Target, a type II toxin-antitoxin system VapC family toxin: MKYLLDTHTYLWILFEPENLSKKVLRIVENSENELYMSVASSWEMIIKFKIGKLNLRHSPAKIISESLVAIDCKILEITMAHTFGLLNLPDLHKDPFDRILVCQSNHEKLPIITKDSLITQYKVNAIW

Starting nanobody, numbered sequentially along the chain: EVQLVESGGGVVQPGRSLRLSCAASGFDIRLSNMHWVRQAPGKGLEWIGNIMFLDLTFYNPSLKSLVTISRDDSTNTLYLQMNSLRAEDTAIYYCAREKKNGWGSPSGIEYLDSWGKGTLVTVSS

Every structure and binding outcome described here was predicted by computation, and none was measured.

## Mutant 1: L54V+L56K+N101G

Against the starting nanobody, the first working design, L54V+L56K+N101G was predicted to be far weaker. In CDR2, binder L54 had rested on target I71, and binder L56 on target E66, S67 and A70, while N101 in CDR3 only grazed target E16. The mutant had no reliable placement on the target. Shortening one leucine and replacing the other with a charge probably spoiled their nonpolar contacts, though no single mutation could be blamed. None was kept.

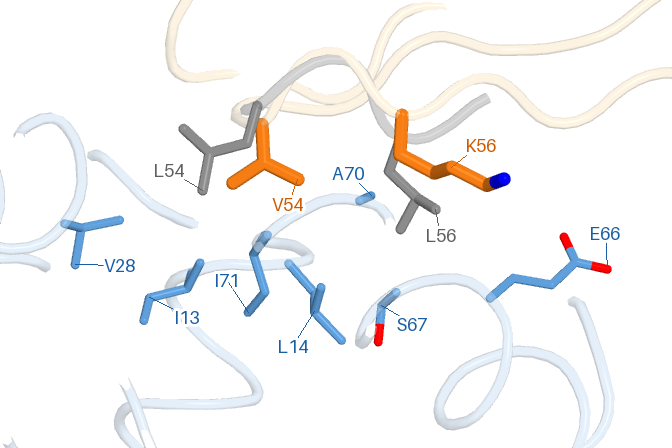
L56K and L54V, with old side chains in gray, new ones in orange, and target residues including E66, S67, A70 and I71 in blue. Each close-up shows one of several predicted models, with close polar atoms joined by dashes; the discussion ignores those that don't recur across predictions.

## Mutant 2: F53D+T57K+W103R

F53D+T57K+W103R left the predicted hold on the target far looser than the working design's. F53 in CDR2 had covered target I13, P17, L25, V28 and E29, and W103 in CDR3 had lain against target H8, L11, W12, F15 and L54. Binder T57 only brushed target E66. No credible complex emerged, plausibly because two large rings on mostly nonpolar surfaces had given way to charges. All three mutations were dropped.

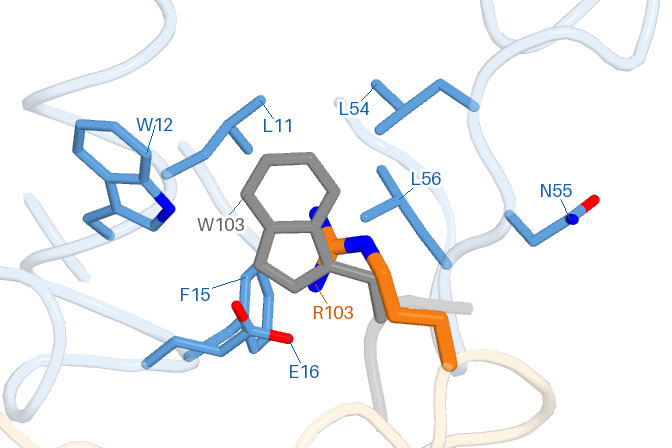
W103R, laid onto the earlier design's pose, with target residues including L11, W12, F15 and L54.

## Mutant 3: R30Q+N33D+H35D

Versus the working design, R30Q+N33D+H35D was predicted to bind far worse. R30 in CDR1 had formed a salt bridge with target E29, while binder N33 and H35 made only glancing contact with target R57. The mutant could not be placed with confidence and was discarded. Glutamine cannot form that salt bridge, and the aspartates may have been costly to bury even near an arginine, but these effects were not separated.

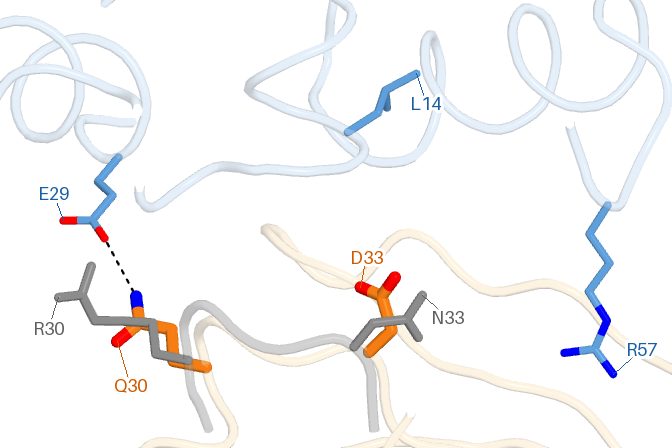
R30Q and N33D with target L14, E29 and R57.

## Mutant 4: F53E

F53E came out far weaker than the working design in the prediction. The phenylalanine had spanned target I13, P17, L25, V28 and E29, and with glutamate there the binder found no dependable pose. The likely cause was a negative charge facing nonpolar side chains and the acidic target E29. An acid here was damaging enough alone, which suggested that F53D had contributed to the result of mutant 2. F53 stayed.

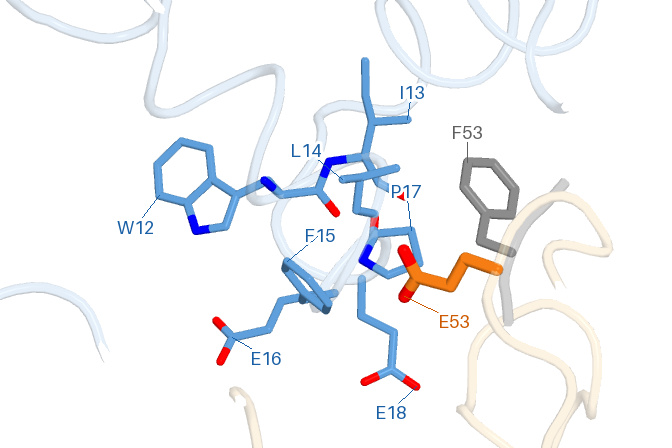
F53E, laid onto the earlier design's pose, with target residues W12 through E18.

## Mutant 5: S107R

S107R left the modelled hold about as it was in the working design. S107 in CDR3 had no consistent contact with the target, and the arginine only skimmed target F15 and N55. The position seemed to lie at the rim, where a long charged side chain can remain in water at little cost or benefit. Serine was retained.

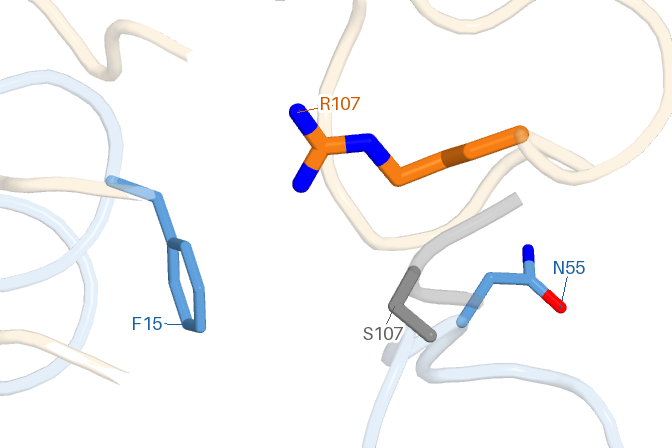
S107R, with the old binder laid onto the new pose, beside target F15 and N55.

## Mutant 6: L56T

Compared with the working design, L56T was expected to bind worse. Binder L56 had lain along a target helix at E66, S67 and A70. Threonine kept the last two contacts but no longer reached target E66. Being shorter and more polar, it probably covered the helix less well, and it was not adopted.

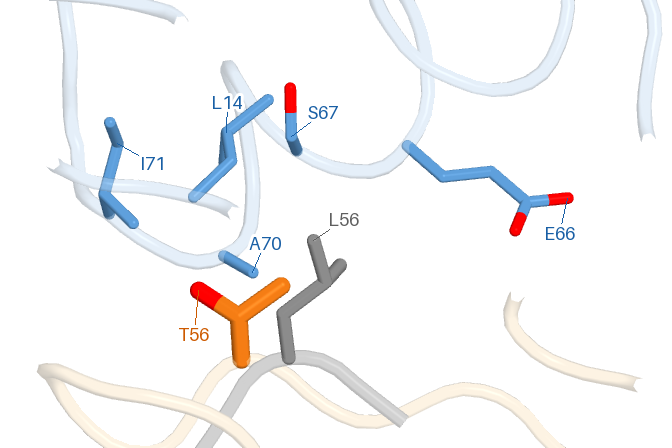
L56T with target L14, E66, S67, A70 and I71.

## Mutant 7: F58V

Next to the working design, F58V gave weaker predicted binding. F58 in CDR2 had contacted target H58, K62, I63 and E66, of which valine reached only H58. Binder M52 also lost target L14 and F15, although binder L54 picked up target V28. The broad ring apparently bridged a target loop and helix, and may have helped seat the rest of CDR2. F58 stayed.

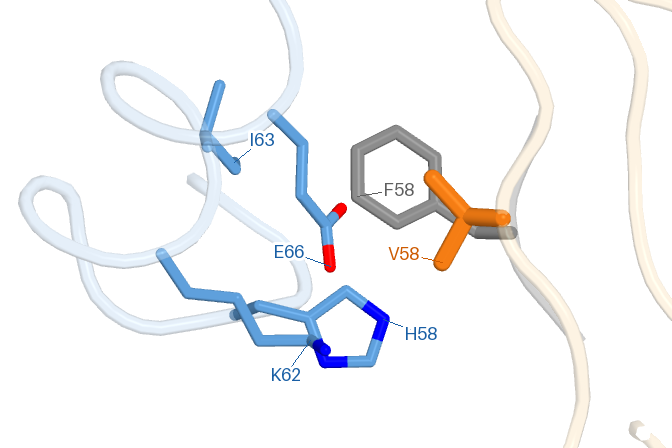
F58V with target H58, K62, I63 and E66.

## Mutant 8: F53L+D55G+L56Y

F53L+D55G+L56Y loosened the computed hold relative to the working design. Binder L53 kept target P17 and L25 but gave up I13, V28 and E29. Binder Y56 left target E66 and S67, lying against V69 and A70 and hydrogen bonding to the V69 backbone. Binder position 55 had no lasting contact before or after.

Elsewhere, binder L31 reached target L25, and binder N33 and N101 gained hydrogen bonds to target L14 and E16 respectively. These gains may have been outweighed by poorer coverage at positions 53 and 56. The set was dropped.

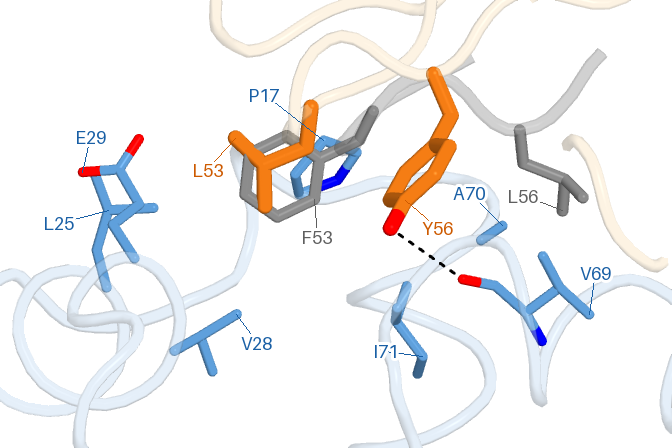
F53L and L56Y with target residues including P17, L25, V69 and A70.

## Mutant 9: G104N

Versus the working design, G104N was predicted to bind better. G104 in CDR3 had only brushed the target loop at N55, L56 and R57. The asparagine formed hydrogen bonds with target N55, involving both its own backbone and the target's.

Nearby, the backbones of binder N101 and G102 bonded to target E16 and R57 respectively, and binder W103 reached target L56. Binder K100 lost its packing and salt bridge with target E18. Replacing a flexible glycine plausibly settled CDR3 against the exposed polar groups of the target loop. G104N was carried forward.

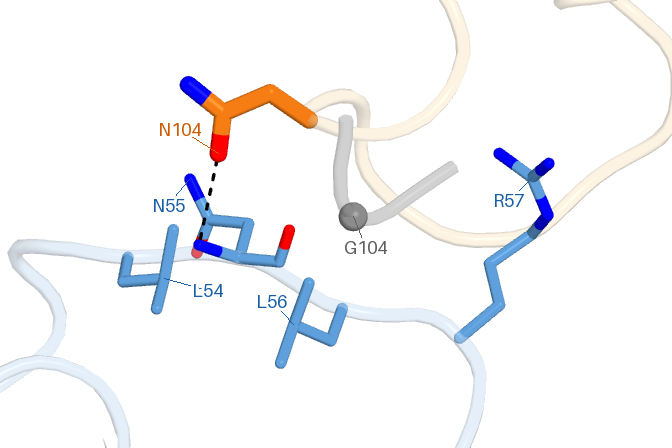
G104N with target L54, N55, L56 and R57.

## Mutant 10: L56Y

Against the working design, now carrying N104, L56Y was modelled as weaker. Tyrosine kept the leucine's contacts with target E66, S67 and A70, added target L14, and hydrogen bonded to the backbone of target I63. Binder L54 also gained target V28, and binder W103 bonded to target E16. The contacts did not explain the decline, though the bulkier ring may have fitted less comfortably. Leucine was retained.

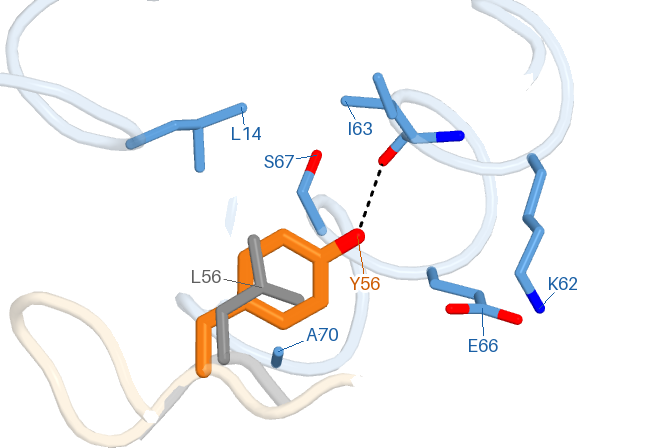
L56Y with target residues including L14, I63, E66, S67 and A70.

## Mutant 11: F53R

F53R made the predicted grip far looser than that of the working design. The ring's contacts with target I13, P17, L25, V28 and E29 gave way to no trustworthy binding arrangement. Arginine could in principle pair with target E29, yet it fared much as glutamate had. This largely nonpolar patch seemed to reject a charge of either sign, and the mutation was discarded.

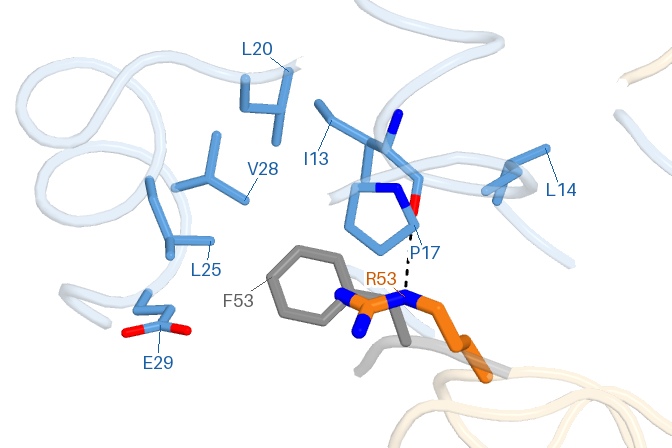
F53R with target residues including I13, P17, L25, V28 and E29.

## Mutant 12: K100N

Relative to the working design, K100N was computed to bind worse. K100 in CDR3 had by now been hydrogen bonding to target N19, whereas asparagine lay against target E16 and bonded to E18. The backbone bonds from binder N101 and G102 to target E16 and R57 disappeared, and binder W103 traded target L56 for H8 and W12. Several gains that came with G104N were thus undone, suggesting that the long lysine supported that loop arrangement. K100 stayed.

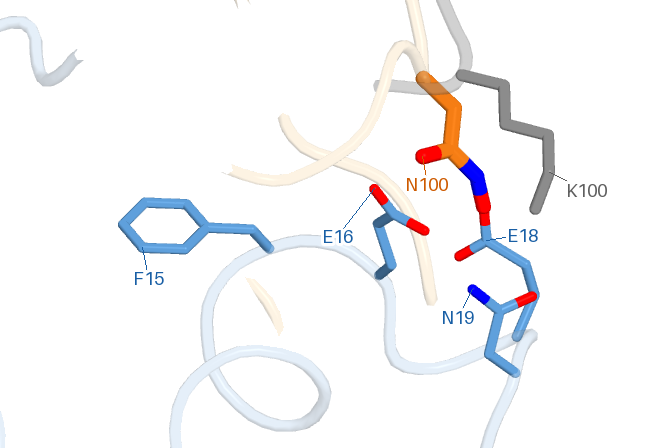
K100N with target F15, E16, E18 and N19.

## Mutant 13: M52L+F53H+N101G

M52L+F53H+N101G was predicted to be stronger than the working design. Binder L52 kept the methionine's contact with target F15 but not L14. Binder H53 gave up target L25 and V28, stayed against P17 and E29, and hydrogen bonded to E29 and the I13 backbone. Binder G101 preserved the backbone bond to target E16.

Binder L31, L54 and L56 gained target L25, E29 and L14 respectively, while binder Y111 lost target R57. Histidine may have suited the site as a flat, mostly neutral ring able to satisfy its polar groups, but no mutant isolated its contribution. All three mutations were carried forward.

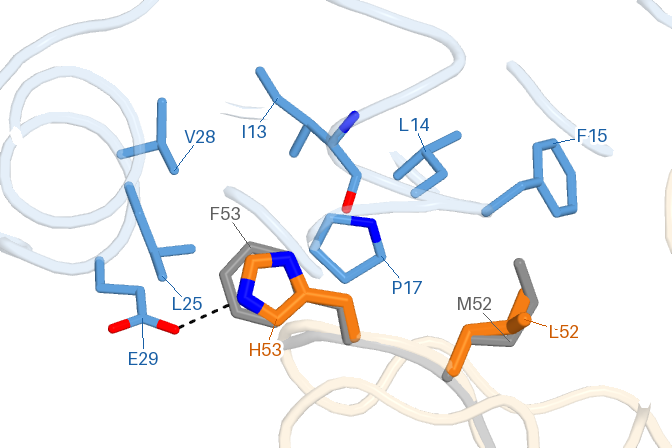
F53H and M52L with target residues including I13, L14, F15, P17 and E29.

## Mutant 14: I109D

I109D tightened the predicted hold beyond that of the updated working design. Neither isoleucine nor aspartate at this CDR3 position touched the target consistently, so direct contacts did not account for the gain. Elsewhere, binder Y111 returned to target R57, and the backbone bond from binder N104 to target N55, which had lapsed, reappeared. An indirect effect on loop shape was one possibility. I109D joined the working design.

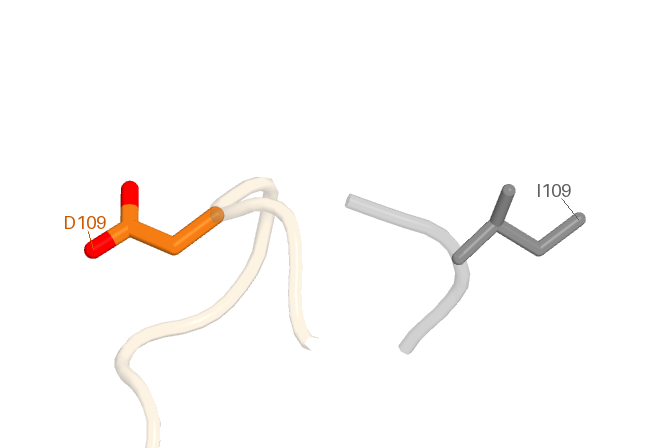
I109D, with the old binder laid onto the new pose and no target residue close enough to draw.

## Mutant 15: L54I

Versus the working design, L54I was expected to bind far worse. Binder L54 had rested on target E29 and I71; isoleucine kept I71 but exchanged E29 for L14. Target E29 also lost its salt bridge with binder R30 and its hydrogen bond with binder H53, and binder L31 left target L25. Moving the side chain's branch closer to the backbone apparently disturbed the whole cluster around target E29, despite the similar chemistry. Leucine was retained.

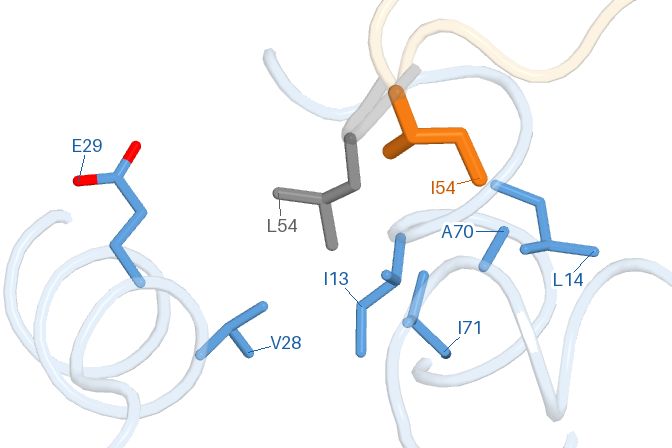
L54I with target residues including L14, E29 and I71.

## Mutant 16: H53K

Set against the working design, H53K was far weaker in the prediction. Histidine had bonded to target E29 and the I13 backbone. Lysine still touched target P17, but turned to pack and form a salt bridge with target E18 and to bond to the F15 backbone. The binder shifted on the target, its R30 losing target E29 and its L31 losing target P17 and L25. The charge seemed to find a partner only at the expense of CDR1. H53 stayed.

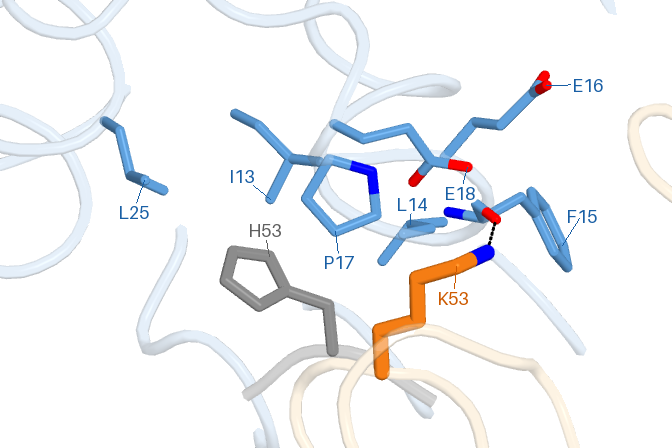
H53K with target residues including I13, F15, P17, E18 and L25.

## Mutant 17: Y111H

Y111H left the computed hold essentially where the working design had it. Both rings at this CDR3 position lay against target R57, suggesting that a flat face beside the arginine mattered more than ring size or the tyrosine hydroxyl. The mutation was not carried forward.

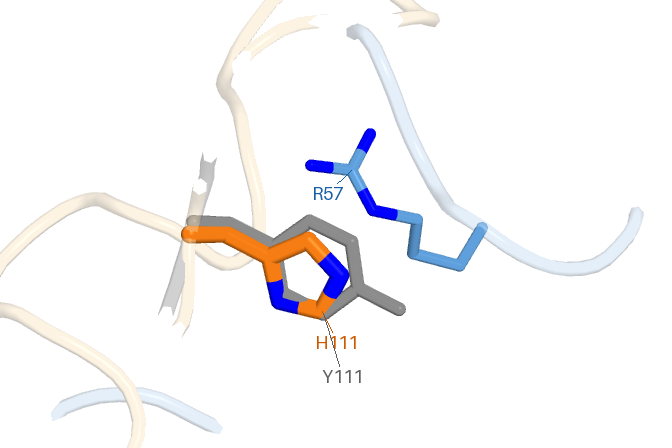
Y111H with target R57.

## The final design and the target's preferences

The best design overall carried M52L+F53H+N101G+G104N+I109D. It was predicted to bind far better than the starting nanobody, with a confidently modelled interface.

Final sequence: EVQLVESGGGVVQPGRSLRLSCAASGFDIRLSNMHWVRQAPGKGLEWIGNILHLDLTFYNPSLKSLVTISRDDSTNTLYLQMNSLRAEDTAIYYCAREKKGGWNSPSGDEYLDSWGKGTLVTVSS

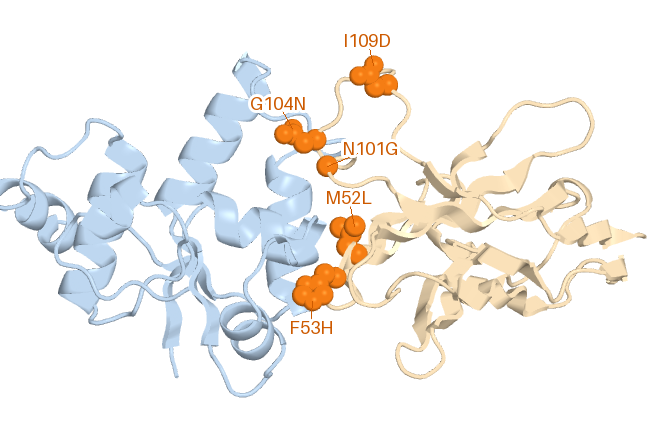
The whole final complex, with the target in pale blue, the binder in pale orange, and side chains that differ from the start as orange spheres.

The predictions favored a CDR2 with closely fitting, uncharged side chains against the target helices. Binder position 53 did best with a ring, either phenylalanine or, alongside L52 and G101, a histidine bonded to target I13 and E29. Leucine was preferred at binder position 54, against target E29 and I71, and at 56, against target L14, E66, S67 and A70. Position 58 favored the reach of phenylalanine across target H58, K62, I63 and E66. In CDR1, the best design kept the salt bridge from R30 to target E29 and the contacts of L31 with target P17, E18 and L25.

In CDR3, the predictions favored hydrogen bonds: K100 to target N19, N104 to target N55, and the loop backbone to target R57, which also paired with binder E98. W103 supplied a large aromatic surface against target L11, F15, L54 and L56, although neither it nor R30 was mutated alone. Aspartate was preferred to isoleucine at binder position 109, while positions 107 and 111 tolerated the replacements tried.

The predictions disfavored a charge at binder position 53, isoleucine at 54, threonine or tyrosine at 56, and the shorter side chains tried at 58 and 100. Extra contacts did not guarantee better predicted binding, and even a conservative mutation was costly when the contacts around target E29 came apart.